Interviewer: How does a binder grip a helical surface where aromatic rings, which favor burial, lie among charged and polar groups, which favor water? That is the problem posed by this site on a nucleotidase from Clostridia.

The target is: MGINIGIDIDGTVTDPYGFIPFLNEIFGKNITKEQYTTLDWEQLYGTVEGDFYINFDNNYSYTYEAAEPAEFAVDVIKKLEQSDDINVYFVTARRECLKEITEKWFDKYGINADNIYLLGPVKKSGKALELGCNIFIEDDPNNAMDIAKNGIGVLLIDTNYNKDVECDNITRVRNWKEIDEFISNKLK

The starting design, a 91-residue minibinder, is: QTVEEVARLVEGQDEQGRLQTLPRILRQMQQLANATDADDKEIKLAIIEETVDTYREFMAAARAGDEERQKEVVVEAQRLLQEWEARLAAQ

Predicted starting complex, target first:
């Protein structure tokens, strides 16, 4: 009877374009929102010694604390958390080293931090299946396709970097207000 | 690098130069947080919070076109870094 909702963090709970100012400043670039058409940061900002994302997390993880929520995200998530018919799970590619920053960020915005799963490089579809997710909310095109192919309905937040995604199990939404409407209708 | 050295450096910089100097100092703050014992969560998070506050103050000054405030923030970032370095070294 209840609904199990998996929610990505970066680009879903947080502003999809919120890292652009940090990345421009750190790497000396002027990438615009219109130019941010891939989540492959090496393509946009250049290579670094070693793995780009491990290097980023080691040197610039304060940017995760500084991240701003996506519009309406906090309000809608709090509404979902208050429903007896809904279980909310946060399933993120953030690595374990970001646990404290992530929990602090959730506490700052009043979001329950008890159900955060930091998977690092592990695919989200396995955890989403284990948790029994009926709906998964994502912005990343590869994660959305992987989850959808495993039979879980995906709400994909429309962005400049996921325009090519089409799949029967994927419903494209503009923002968290449309997510709220979708879930509210499903409960009826 | 000392507070006096950073103050002299930023006096000769334009906004682009300050945008290069600030991330270097903030990365050093991050490295102090990384080096903090995992059991000292409050210290680690305090360093991160000050790093974020410094970044936000600089970006507000940049949006306002306030070059003098930008310089002040970069110098204050260096002071905070050195204060944390001293505190952690005393342990």
């Amino acid at each position: 009877m209840g609904i199990n909702i998996g929610i990505d963090i970066d680009g879903t709970v947080t502003d999809p374009y919120g890292f652009i100012p940090f990345l421009n400043e750190i790497f000396g670039k002027n990438i615009t929102k219109e130019q941010y058409t891939t989540l492959d940061w090496e393509q946009l900002y250049g290579t670094v010694e070693g793995d780009f994302y491990i290097n980023f997390d080691n040197n610039y993880s304060y940017t995760y604390e500084a991240a701003e929520p996506a519009e309406f995200a906090v309000d809608v998530i709090k509404k979902l958390e208050q429903s007896d018919d809904i279980n909310v799970y946060f399933v993120t590619a953030r690595r374990e080293c970001l646990k404290e920053i992530t929990e602090k960020w959730f506490d700052k915005y009043g979001i329950n931090a008890d159900n955060i799963y930091l998977l690092g490089p592990v695919k989200k579809s396995g955890k989403a299946l284990e948790l029994g997710c009926n709906i998964f909310i994502e912005d990343d095109p590869n994660n959305a396709m992987d989850i959808a192919k495993n039979g879980i309905g995906v709400l994909l937040i429309d962005t400049n970097y996921n325009k090519d995604v089409e799949c029967d199990n994927i419903t494209r939404v503009r923002n968290w207000k449309e997510i709220d409407e979708f879930i509210s209708n499903k409960l009826k | 690098q000392t507070v006096e050295e950073v103050a002299r450096l930023v006096e000769g910089q334009d906004e682009q130069g300050r945008l290069q100097t600030l991330p270097r100092i903030l990365r050093q703050m991050q490295q102090l947080a990384n080096a903090t014992d995992a059991d000292d969560k409050e210290i680690k998070l305090a360093i991160i919070e000050e790093t974020v506050d410094t970044y936000r103050e600089f970006m507000a000054a940049a949006r306002a076109g306030d070059e003098e405030r930008q310089k002040e923030v970069v110098v204050e970032a260096q002071r905070l870094l050195q204060e944390w370095e001293a505190r952690l070294a005393a342990q």

Designer: The binder approaches it with its second and third helices. Every structure and binding outcome here is computed, not measured.

Interviewer: On binder helix 3, Y55 rests against target F22 and E25. Would Y55→E be worth keeping?

Designer: No, predicted binding declines, and no reliable bound arrangement emerges. The change probably sacrifices aromatic packing while bringing a negative charge near target E25.

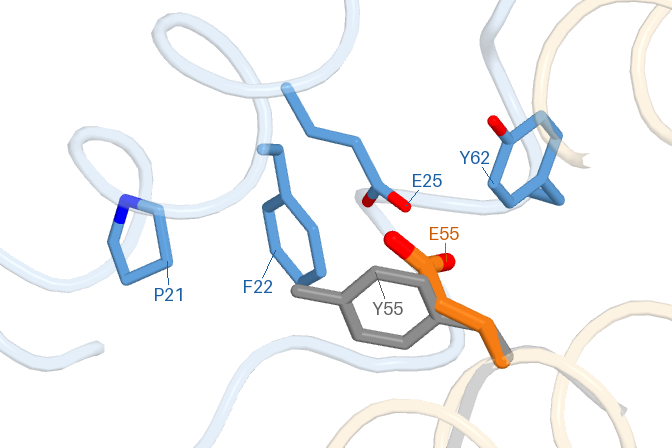
Y55→E is overlaid on the earlier pose, with the old side chain gray, the new one orange, and target P21, F22, E25 and Y62 blue. Each close-up shows one of several predicted models, with close polar atoms joined by dashes; a bond that most other predictions lack is treated as absent in the text.

Interviewer: On binder helix 2, P23 touches target E25. With P23→L, is binding tightened or loosened?

Designer: Greatly tightened, by the look of the prediction, so this becomes the best design so far. The binder shifts, and leucine reaches target P21 and F22 as well as E25. Binder R27 gains a salt bridge to target E25, though some contacts with target N59 and E100 go. Added nonpolar packing may explain the gain, and removing proline may also steady the helix.

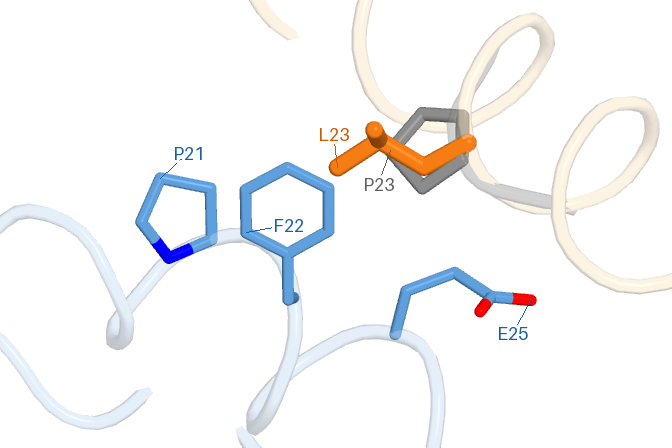
P23→L is shown in the new pose with target P21, F22 and E25.

Interviewer: With L23 carried forward, binder Q30 on helix 2 lies against target N59, Y60 and Y62, hydrogen-bonding to the Y62 backbone. Should Q30→R go into affinity maturation?

Designer: No; it seems to undermine predicted binding severely. The mutant has no convincing placement on the target. Arginine is probably too long to reproduce the fit of glutamine's amide.

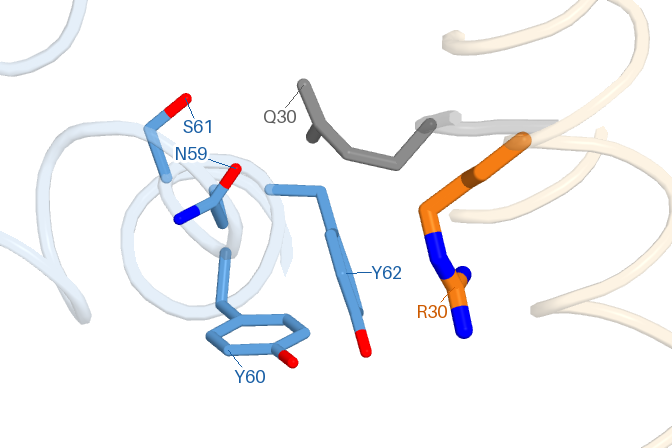
Q30→R is shown with target N59, Y60, S61 and Y62.

Interviewer: Binder R27, on helix 2, touches target I26 and Y60 besides pairing with E25. Where does R27→W stand against the best design so far?

Designer: Far behind in predicted binding. Tryptophan still meets target Y60 and hydrogen-bonds to N59, but the salt bridge is gone, and binder L23 leaves target P21 and F22. A large ring apparently cannot replace the flexible, positive side chain.

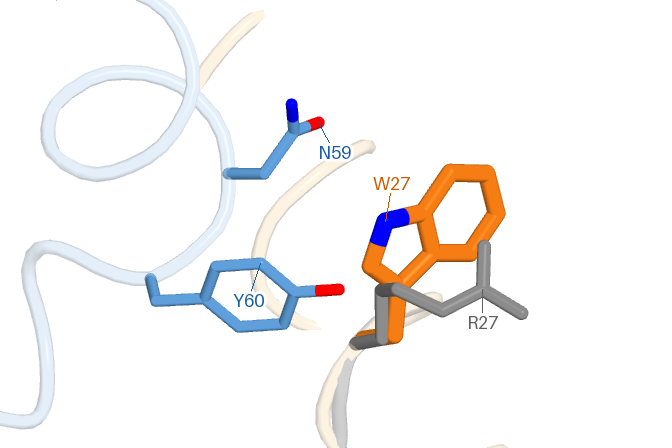
R27→W is shown in the new pose with target N59 and Y60.

Interviewer: At that same arginine, the partner of target E25, would R27→E be worth adopting?

Designer: No, computed binding declines sharply, leaving no dependable pose. Glutamate probably repels target E25. Both replacements remove the positive charge, which suggests that it matters here.

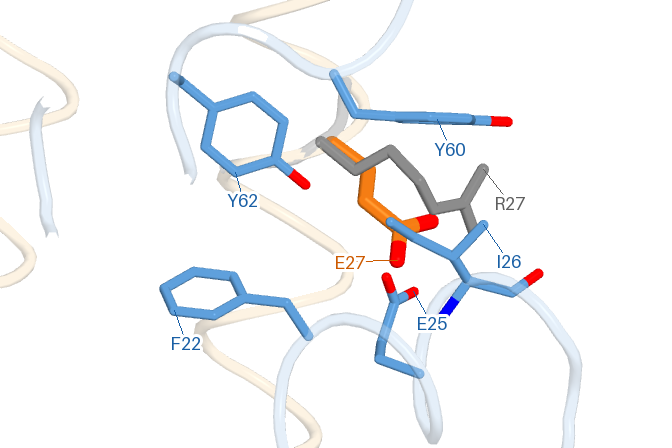
R27→E is overlaid on the earlier pose with target F22, E25, I26, Y60 and Y62.

Interviewer: Binder Q20, on helix 2, only grazes target E25 and N30. Does Q20→F tighten or loosen binding?

Designer: Seemingly neither, in the prediction, so Q20 stays. The binder shifts and trades some contacts, but phenylalanine finds no lasting partner. A hydrophobic ring presumably adds little without a surface to cover.

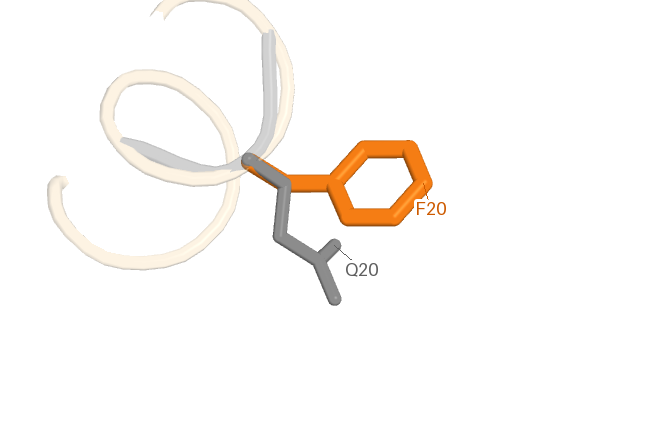
Q20→F is shown in the new pose, with no target residue close enough to draw.

Interviewer: Back on helix 3, binder Y55 now lies against target F22 and A66. Should Y55→T go forward?

Designer: No; it is predicted to weaken binding greatly. Threonine touches target F22 and Y62 in a shifted pose, while binder L23 exchanges target P21, F22 and E25 for I26. Together with the glutamate result, this suggests that the position needs tyrosine's broad ring.

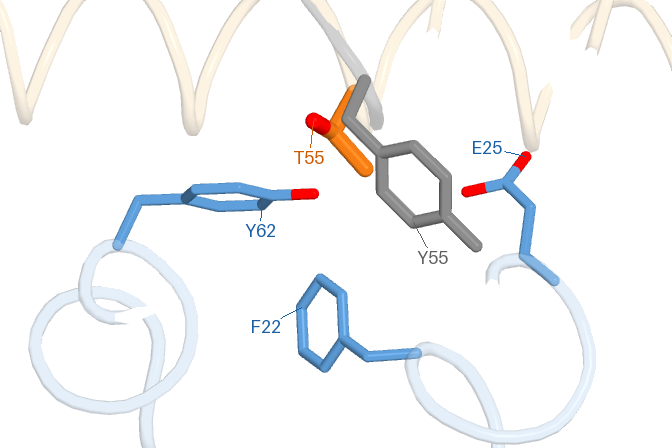
Y55→T is shown in the new pose with target F22, E25 and Y62.

Interviewer: Binder V52, on helix 3, nestles against target E65 and A66. Where does the V52→N mutant stand?

Designer: Far behind the best design so far, as modelled, and without a trustworthy docking arrangement. Asparagine is similar in size, so the likely cost is taking a polar amide out of water without supplying hydrogen-bond partners.

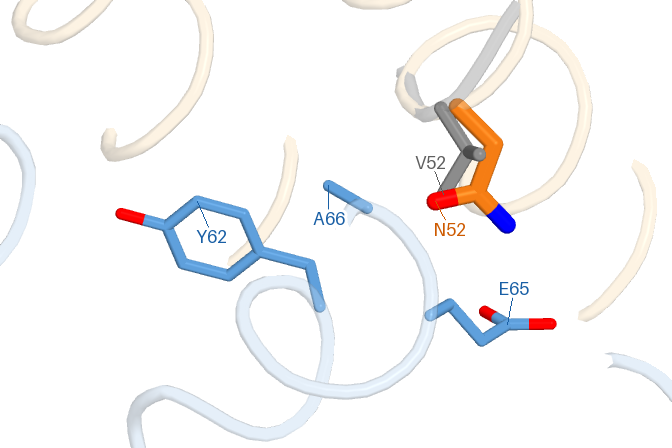
V52→N is overlaid on the earlier pose with target Y62, E65 and A66.

Interviewer: One turn away, binder I48 just brushes target E65. Would I48→H be worth keeping?

Designer: No, predicted binding declines. Histidine does meet target Y62, so the contacts don't explain the loss. Its more polar ring may suit this spot less well.

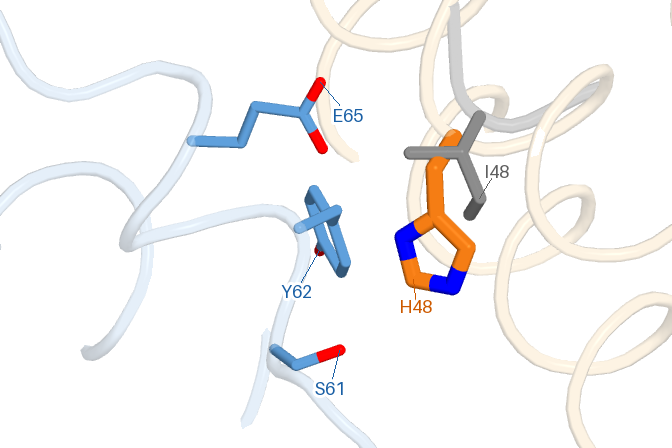
I48→H is shown with target S61, Y62 and E65.

Interviewer: Binder M59, on helix 3, makes glancing contact with target E68. With M59→R, is binding tighter or looser?

Designer: Much tighter, according to the prediction, and R59 joins L23 in the best design so far. Arginine itself only skims target E25, but the pose moves. Binder L19 meets target E25, and binder R27 hydrogen-bonds to target Y60, while binder L23 loses target P21 and F22. Positive charge near acidic residues may help, though the contacts don't clearly account for so large a gain.

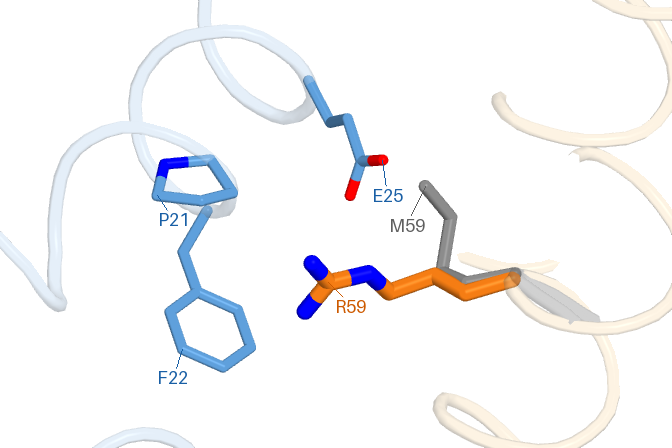
M59→R is shown in the new pose with target P21, F22 and E25.

Interviewer: Binder L26, on helix 2, leans on target Y62. Does L26→Q belong in affinity maturation?

Designer: No; expected binding falls steeply. Glutamine keeps that contact and even hydrogen-bonds to target Y62, but binder R27 and Q31 lose hydrogen bonds to the target. The new bond probably cannot repay those losses and the cost of burying an amide.

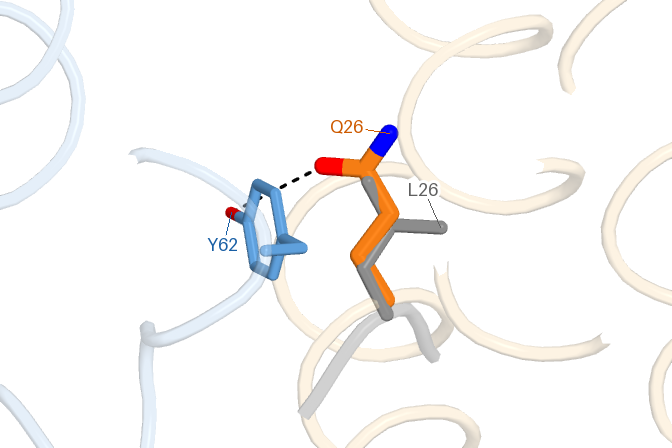
L26→Q is shown with target Y62.

Interviewer: Binder L23, on helix 2, currently sits against target I26. How does L23→S compare with the best design so far?

Designer: It falls far behind in predicted binding, with no settled pose. Serine is small and polar, and with proline also inferior, the position appears to reward leucine's nonpolar reach.

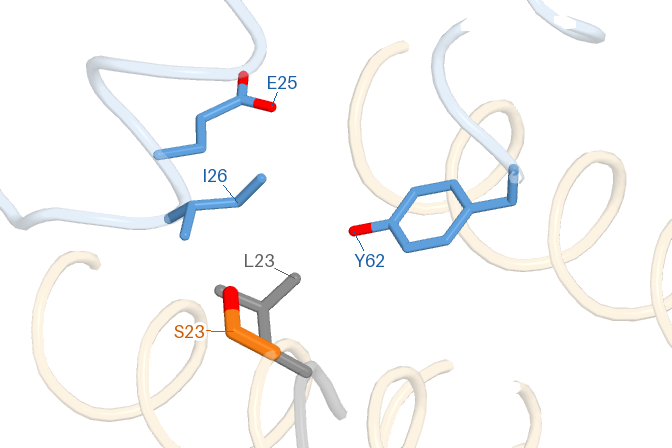
L23→S is shown with target E25, I26 and Y62.

Interviewer: Binder I47, on helix 3, has no consistent contact with the target. Would I47→A be worth adopting?

Designer: Yes, predicted binding improves, and A47 is carried forward. Alanine has no steady partner either, but the binder repositions. Its L23 regains target P21 and F22, and its R27 recovers the salt bridge to target E25 while giving up the hydrogen bond to Y60. The effect is presumably indirect, perhaps through helix stability or packing within the binder.

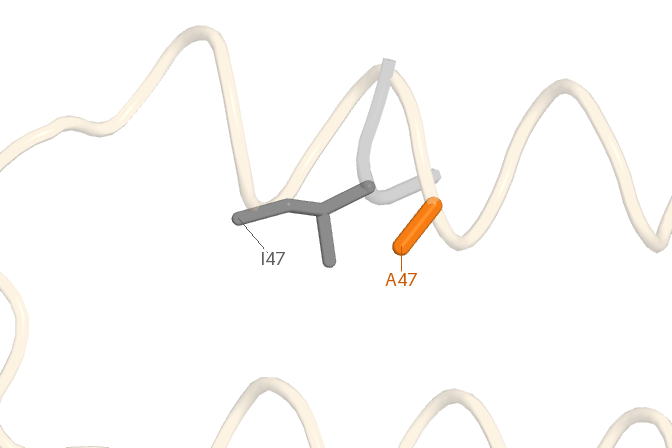
I47→A is shown, with no target residue close enough to draw.

Interviewer: Its neighbor, binder I48, now rests on target Y62. Does I48→N tighten or loosen binding?

Designer: It loosens it greatly, by the look of the prediction, and no credible complex emerges. As with histidine, a polar group seems a poor substitute for hydrocarbon beside that ring.

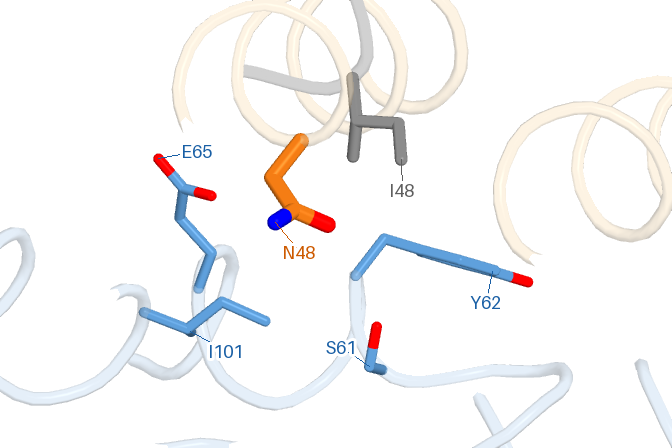
I48→N is shown with target S61, Y62, E65 and I101.

Interviewer: Binder T51, on helix 3, has no persistent target contact at this stage. Should T51→I go forward?

Designer: It is optional; predicted binding seems unaffected, so T51 stays. Isoleucine also fails to engage the target, which probably leaves its extra nonpolar surface unused.

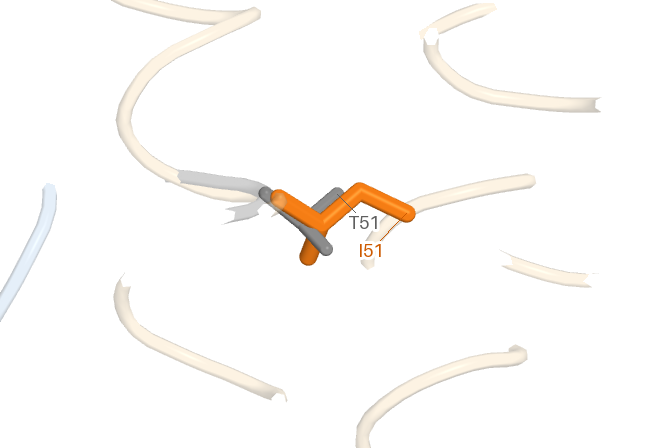
T51→I is shown, with no target residue close enough to draw.

Interviewer: Which design is best overall?

Designer: P23→L + I47→A + M59→R, which has a confidently modelled interface and is predicted to bind far better than the start.

Its sequence is: QTVEEVARLVEGQDEQGRLQTLLRILRQMQQLANATDADDKEIKLAAIEETVDTYREFRAAARAGDEERQKEVVVEAQRLLQEWEARLAAQ

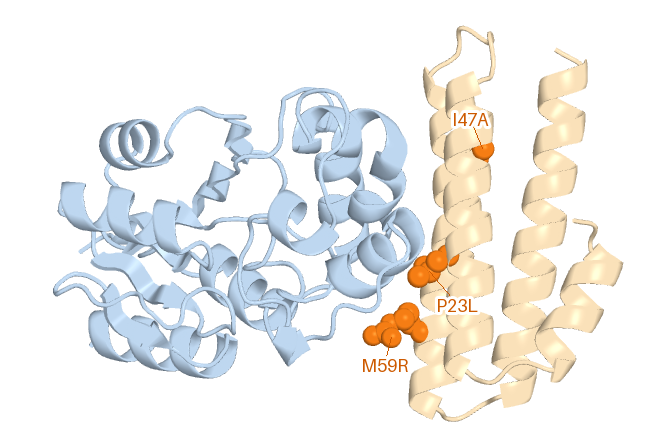
The final complex has the target pale blue and the binder pale orange, with the side chains from P23→L + I47→A + M59→R as orange spheres.

Interviewer: What does this target want from a binder?

Designer: The predictions favor nonpolar cover for its rings and their surroundings. That means binder L23 against target P21 and F22, binder L26 and I48 against target Y62, compact binder V52 against target E65 and A66, and aromatic binder Y55 against target F22.

They also favor well-matched polar groups. Binder Q30 offers an amide to the backbone of target S61 and Y62, and binder R27 offers positive charge to target E25. In the final model, binder R59 and R63 pair with target E68, though no mutant isolates R63. Away from the contact surface, alanine is preferred to isoleucine at binder position 47.

The predictions argue against polar replacements at the packing positions, arginine at binder position 30, and giving up the charge at 27. Extra hydrophobic bulk at binder positions 20 and 51, where it finds nothing to cover, brings no expected benefit.